# Fitting a nanobody to a HAD hydrolase

The surface we are looking at belongs to a HAD hydrolase, family IA variant 1, from Eubacteriales. It is a patch of helices and connecting loops, where aromatic side chains and a methionine lie among polar groups and exposed backbone. A nanobody covers it with its binding loops and part of its framework.

Here is the target: MIKNYIWDFDGMLFDSYPHITSAFLKALADFGIEADYDEAKAQLEISYATAYAYYGAGEEIRERHRQYEHDYGLRPIAVPFEHTASTLAAIVASGGRNYLYTHRGHESTYHYLNEYDIERYFSGGVDSSMNFPSKPAPDAVEWICGTYGLDKGETMMIGDREIDVLSGKNAGVYGCLFTRKENVATAADFIIGDIAEVTEVKP

And here is the starting nanobody: EVQLVESGGGLVQAGGSLRLSCAASGSISNVNAMGWYRQAPGKQRVVVASINREGSTYYSNSVKGRFTISRDNAKNTVYLQMNSLKPEDTAVYYCWLIQPFFEQYWGQGTQVTVSS

Modelled complex:
Amino acid sequence: MIKNYIWDFDGMLFDSYPHITSAFLKALADFGIEADYDEAKAQLEISYATAYAYYGAGEEIRERHRQYEHDYGLRPIAVPFEHTASTLAAIVASGGRNYLYTHRGHESTYHYLNEYDIERYFSGGVDSSMNFPSKPAPDAVEWICGTYGLDKGETMMIGDREIDVLSGKNAGVYGCLFTRKENVATAADFIIGDIAEVTEVKP
Amino acid sequence: EVQLVESGGGLVQAGGSLRLSCAASGSISNVNAMGWYRQAPGKQRVVVASINREGSTYYSNSVKGRFTISRDNAKNTVYLQMNSLKPEDTAVYYCWLIQPFFEQYWGQGTQVTVSS
């Protein structure tokens, strides 16, 4: 029985890539670079580093991108997926615990958790301000498990990318991949297509 | 709002020991976790050890088996016992805590220097 749920943020709890992408296009445009939305979004979904290399985005563009991302009114706004709040609440109501593991910075993470009144469903977490080695390294998941006394056999890392799955599996917890793609090659122990399915997996 | 004050840093020879203390200005009984970060010259601040409300602990791989974190709620204090010190342990050590709702607080730091 899974009791401890460690969640990624972007593309998992929040449909945030449209906002991230629009901020990036605006930053590129300020420096005379025009980019296709779908192409830029695809690169960002791999990683920021990949997208920045793809467009030759130097530090000035990267800083501008960060500035526009922190314009929370920039359309499209980042919103939770439909079942994010209800799933987190159901886990707590059943005696489970939610934890956050995100590369996102502290301020913007906290902004969204408060804006959508879901912070109360979390027992702790890691954001980029805590300076752990990046996914897929196990360090942050190990810290969460140690700090909060989690049984690894009842703990699962959930995310939309393979590096999320591997960060959990490398720490000795279950890995769950959130994807609607078929025939995906993954090390994940479980695959879900909707956040609400997460409580139905059987280890 | 919580103030954190570190003490116990200093100069020590390799193989030696130091005990760091961090006194909090308020009760620590309800914080999610307390612990220690360190920042070596020219590097980012990284986690060393932490302890939660119930006494569960985490140690980074570089200090496991050598460092021990403990807490005394009656004194609102967290301790880091550092044994078998190495030159690579040289850093400014920062006390850190995180309260419910993800509010983080940092001390001003204490220098630990390990000579070879």

Numbering runs sequentially along each chain, with no antibody scheme. Every structure and every effect on binding here comes from computation, not experiment.

At the start, the nanobody's framework meets target M130, N131 and F132. CDR2 lies against target W143 and T147, while CDR3 reaches from target M130 across to Y110 and E119. Mutations are always in the nanobody, and we compare each design with the working design, the best so far.

## CDR2 and the helix carrying T147

We begin with T57->I + F101->Y, and the design ranks worse. In CDR2, T57 only grazes target G146 and T147. In CDR3, F101 rests against target Y110 and E119, its backbone hydrogen-bonded to Y110. The variant cannot be placed reliably, so we cannot read its contacts or blame either mutation.

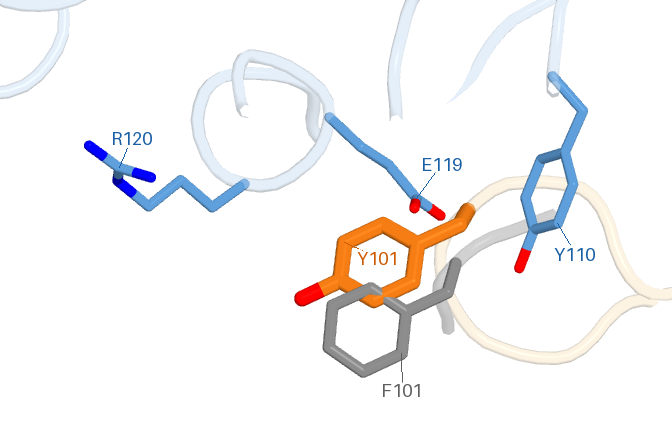
F101->Y, laid onto the earlier pose near target Y110, E119 and R120, with the old side chain gray, the new one orange and target residues blue. Dashes in these pictures mark polar contacts in a single prediction; the discussion ignores those that don't recur across predictions.

With N52->V, the predicted effect is strongly negative. N52, in CDR2, touches target T147 and hydrogen-bonds to its backbone, and with valine no dependable pose emerges. A branched, nonpolar side chain probably sits poorly against exposed polar backbone.

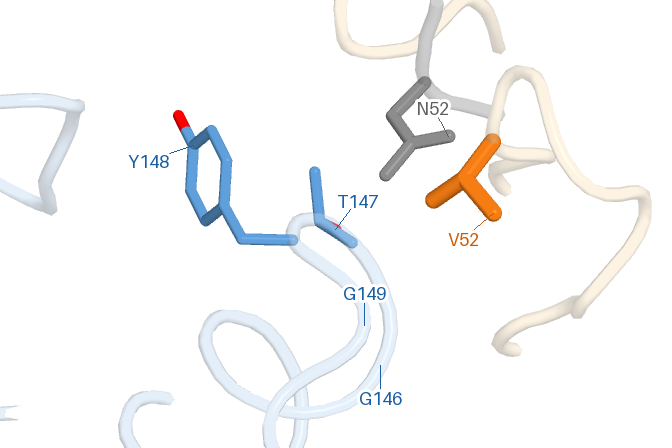
N52->V beside target G146, T147, Y148 and G149.

S56->N leaves the ranking about where it was. This CDR2 serine skims target G146, T147 and G149. Asparagine adds Y148 to its neighbors, but just as faintly, so the extra length seems to buy nothing.

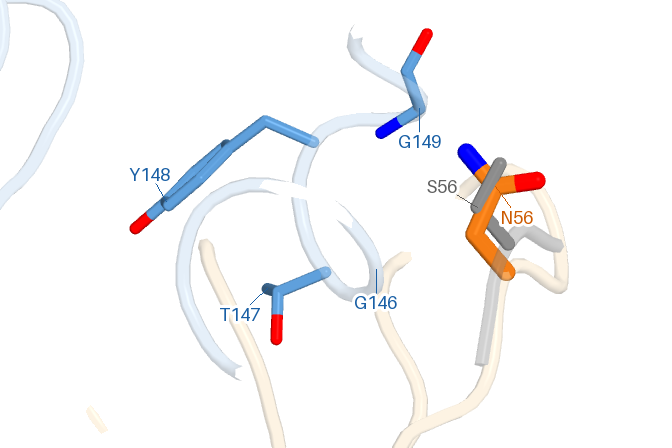
S56->N with target G146 through G149.

Over in CDR1, N32->T is predicted to strengthen binding greatly. Asparagine only brushes target S123 and Y148, whereas threonine settles against Y148, plausibly because its methyl group suits an aromatic ring. Elsewhere, nanobody Y58 gains a hydrogen bond to target D139, and I98 and F102 pick up target M130 and H106, while S50 and N52 loosen their hold on target T147. The benefit may therefore be partly a resettling of the whole interface. T32 enters the working design.

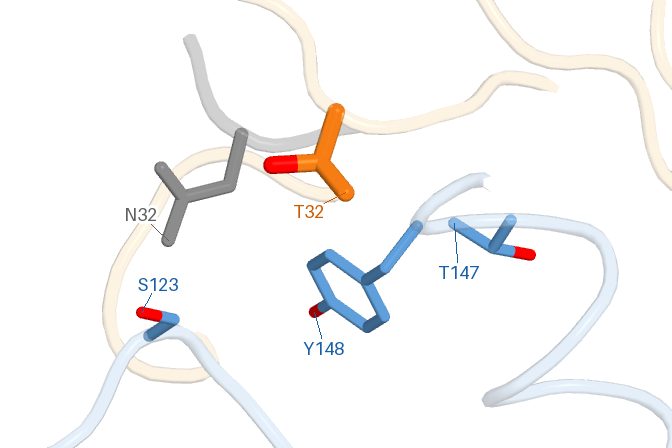
N32->T among target S123, T147 and Y148.

## Around target W143 and its neighbors

Next comes I98->L + P100->R, both in CDR3, and the modelled interaction gets stronger. Isoleucine leans on target M130; leucine, branching farther from the backbone, meets W143 instead. Proline grazes target Y110, and arginine finds no lasting partner. The leucine offers the visible explanation, but removing a proline could also relax the loop. We keep both.

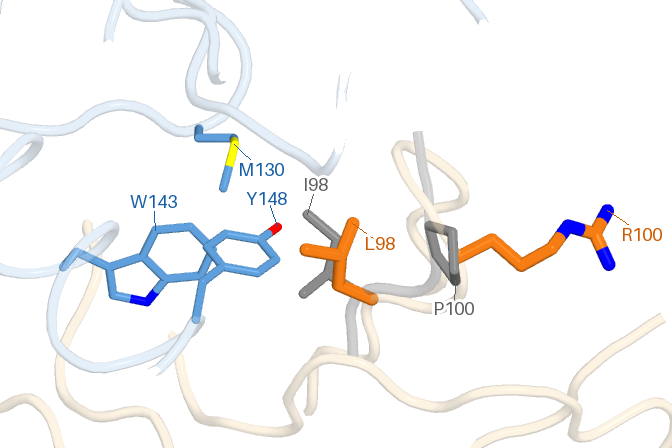
I98->L + P100->R, shown with target M130, W143 and Y148.

A33->L + F102->L ranks far worse. In CDR1, leucine turns alanine's faint touch on target W143 and T147 into real packing. In CDR3, though, F102 spreads over target H106, Y110 and E119, while its replacement lies on G125 with a backbone hydrogen bond to H106. Nanobody F101 gains target L100 and L113, but L98 loses target W143 and Y58 loses its bond to D139. Crowding at 33, the missing ring at 102, or both could be responsible.

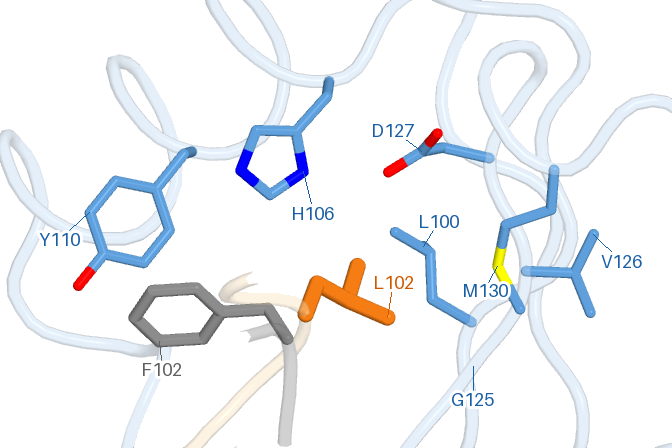
F102->L near target H106, Y110 and G125.

For N52->K, the modelled interaction becomes much weaker. Asparagine's hydrogen bond to the backbone of target T147 gives way to a complex with no trustworthy pose. Lysine can donate hydrogen bonds too, but it is probably too long for this spot, and its charge may be hard to accommodate.

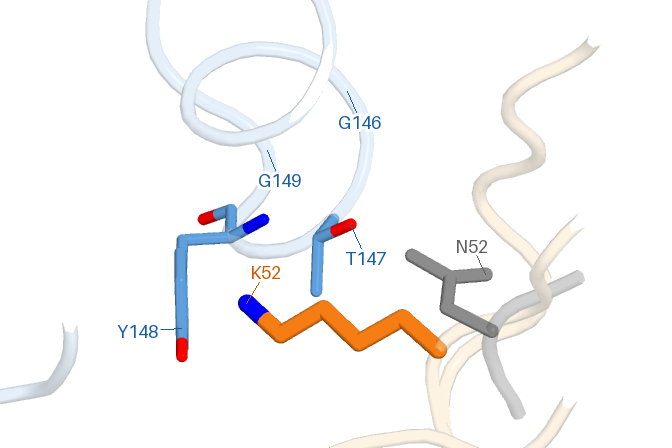
N52->K next to target G146 through G149.

S56->R + Q104->F is predicted to weaken binding. Where serine hardly reaches target G146, arginine lies along G146 and G149 and hydrogen-bonds to the backbone of C145 and L150. In CDR3, phenylalanine trades glutamine's hydrogen bond to target S129 for contact with M130 and W143. Nanobody F101 gains a backbone bond to target Y148, but W96 loses target M130, suggesting that the new ring competes with it. Added contacts need not add up to a better design.

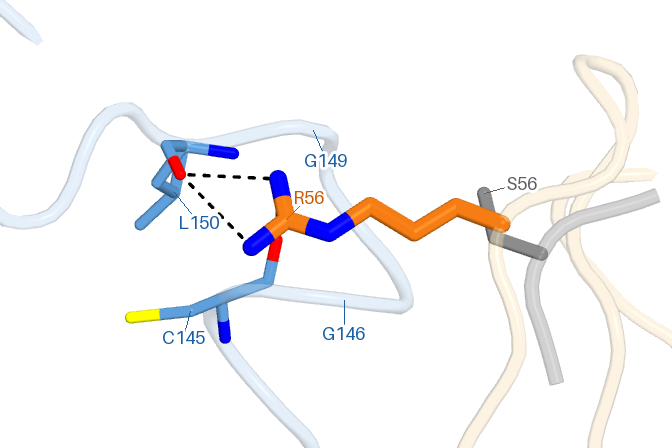
S56->R with target C145, G146, G149 and L150.

With L98->F + R100->G, the predicted effect is roughly neutral. Phenylalanine keeps leucine's contact with target W143 and adds M130, while neither arginine nor glycine holds on to the target. Nanobody F101 gains target L113, and F102 exchanges target Y110 for V126. These shifts may simply cancel, and we stay with L98 and R100.

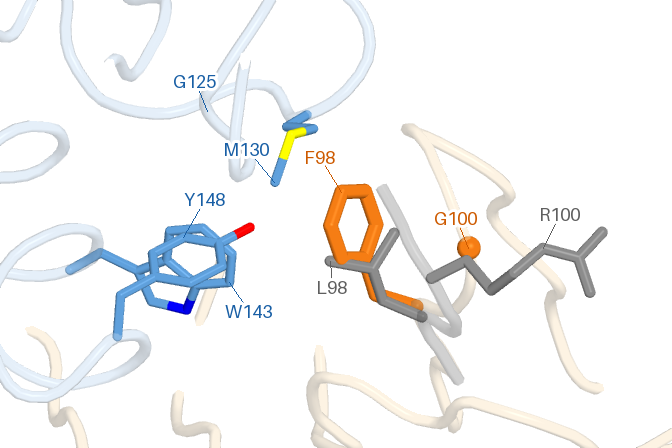
L98->F + R100->G, with target G125, M130, W143 and Y148.

R53->S + L98->I ranks much worse. Position 53, in CDR2, has no steady partner either way. Isoleucine at 98 gives up target W143, and nanobody Y58 loses target F132 and D139, although S50 regains a hydrogen bond to T147. This fits the idea that 98 should reach W143, but an indirect role for R53 remains possible.

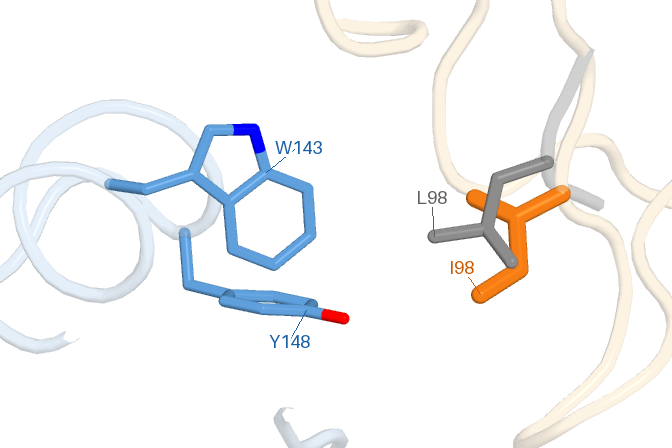
L98->I beside target W143 and Y148.

## The S123 loop and the CDR2 face

S50->G + F101->Y has a large negative predicted effect. Glycine removes the CDR2 hydroxyl that hydrogen-bonds to target W143 and leaves no contact in its place. F101 by now lies on target S123 and G124; tyrosine keeps S123 and makes a backbone hydrogen bond to Y148. The lost serine bond is a natural suspect, yet both designs carrying Y101 rank worse, so we cannot separate the two.

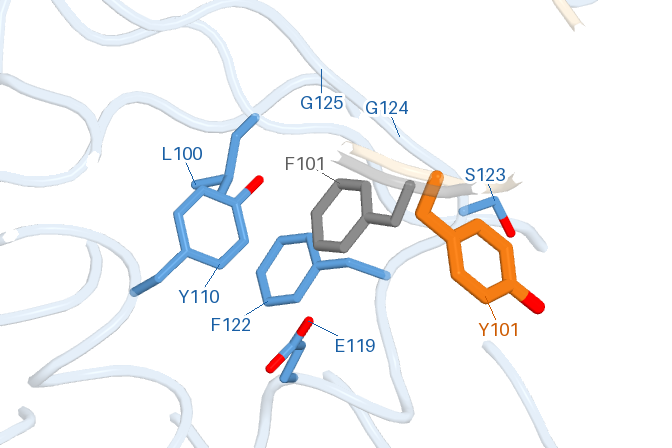
F101->Y near target F122, S123, G124 and G125.

Now N52->S + F101->I, and the design ranks better. Serine stays against target T147 without asparagine's backbone hydrogen bond, and isoleucine keeps target S123 while releasing G124. Meanwhile, nanobody S56 closes on target G146 and hydrogen-bonds to its backbone. Perhaps a smaller residue at 52 lets CDR2 sit closer, though the credit belongs to the pair. Both go into the working design.

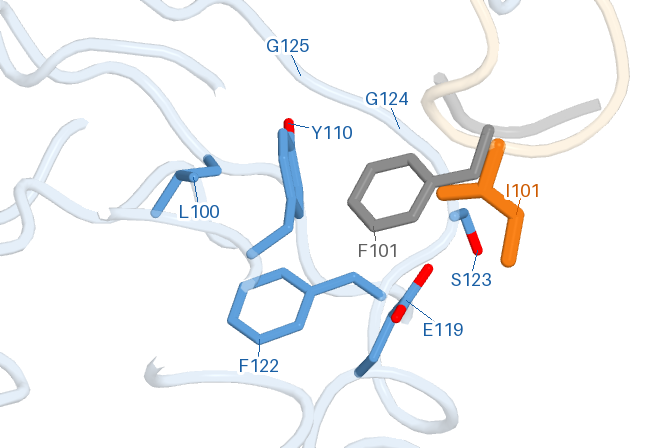
F101->I near target F122, S123, G124 and G125.

I101->L + F102->Y makes little difference to predicted binding. Leucine touches target S123 just as isoleucine does. Tyrosine keeps target Y110 and E119, swaps F122 and G124 for H106, and hydrogen-bonds to E119. That bond may only repay the cost of pulling polar groups from water. The working design stands.

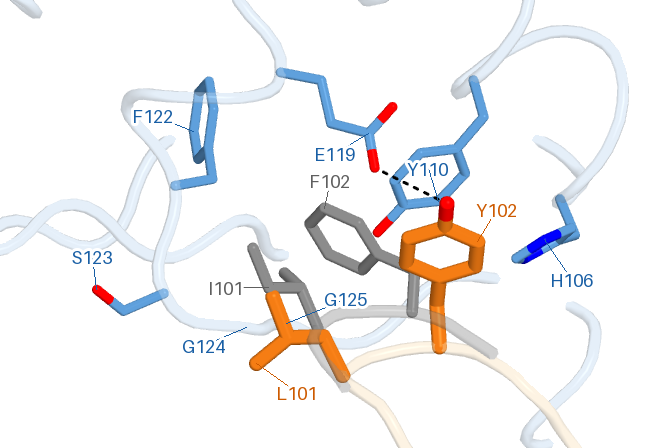
F102->Y + I101->L, with target H106, Y110, E119 and S123.

With S56->G + Y58->F, the modelled interaction gets weaker. Each mutation removes a CDR2 hydroxyl. Glycine loses the hydrogen bond to target G146, and phenylalanine loses the one to D139, while retaining F132 and W143 and adding E142. Nanobody S52 gains a bond to the backbone of target T147, and F102 reaches target L100, apparently without making up the loss.

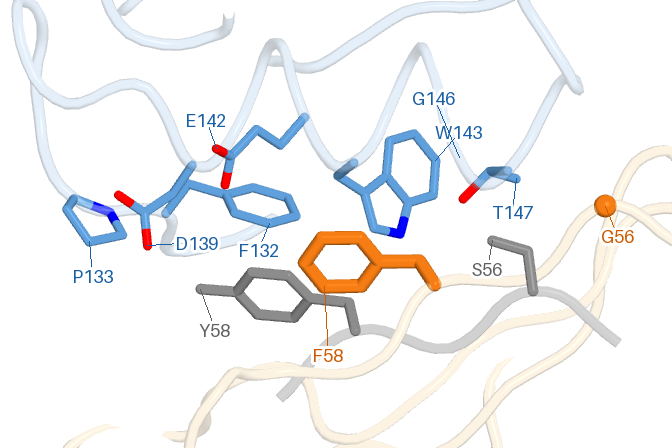
Y58->F + S56->G, with target F132, D139, W143 and G146.

S52->R + Q104->L is predicted to weaken binding sharply. Serine's contact with target T147 and glutamine's hydrogen bond to target S129 give way to a complex that cannot be modelled with confidence. Arginine may be too long here, as lysine seems to be, but the leucine could contribute too.

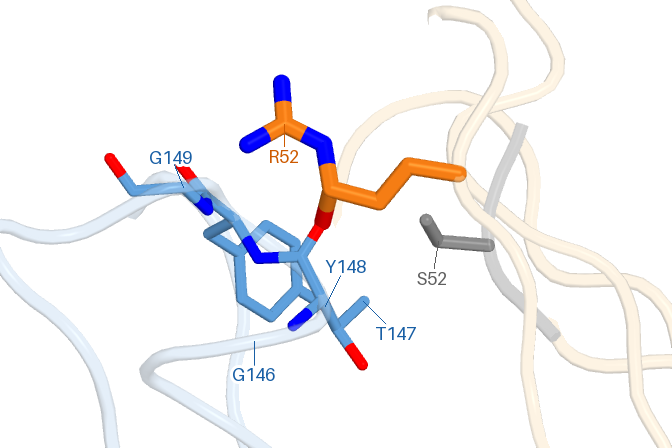
S52->R beside target G146 through G149.

## What this surface asks for

The best design overall carries N32->T + N52->S + I98->L + P100->R + F101->I. It ranks far better than the start, and its predicted interface is confident.

Its sequence is: EVQLVESGGGLVQAGGSLRLSCAASGSISNVTAMGWYRQAPGKQRVVVASISREGSTYYSNSVKGRFTISRDNAKNTVYLQMNSLKPEDTAVYYCWLLQRIFEQYWGQGTQVTVSS

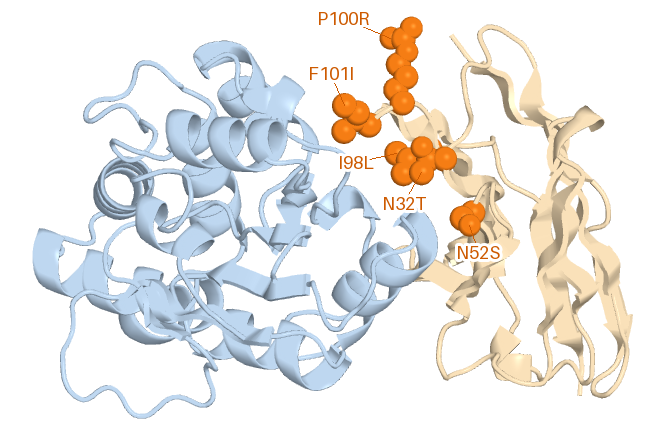
The final complex, with the target pale blue, the nanobody pale orange and side chains that differ from the start as orange spheres.

The predictions favor a hydrophobic center over target M130 and W143, supplied by nanobody W96 and a leucine or phenylalanine at 98. Framework Y37, R45 and V47 hold the target's M130 to F132 stretch, though none is varied here. They also favor threonine at nanobody 32 against target Y148, the clearest single gain, and an aromatic ring at 102 near target Y110 and E119. At nanobody 101, isoleucine or leucine suffices against target S123.

Around that center, the models prefer to keep the nanobody's polar partners: S50 for target W143, S56 for G146, Y58 for D139 and Q104 for S129, although the evidence for these comes from paired mutations. Nanobody position 52, against target T147, does best small and polar. What the predictions discourage is valine or a long, charged side chain there, and, more tentatively, added bulk at nanobody 33 or a hydrophobic residue at 104.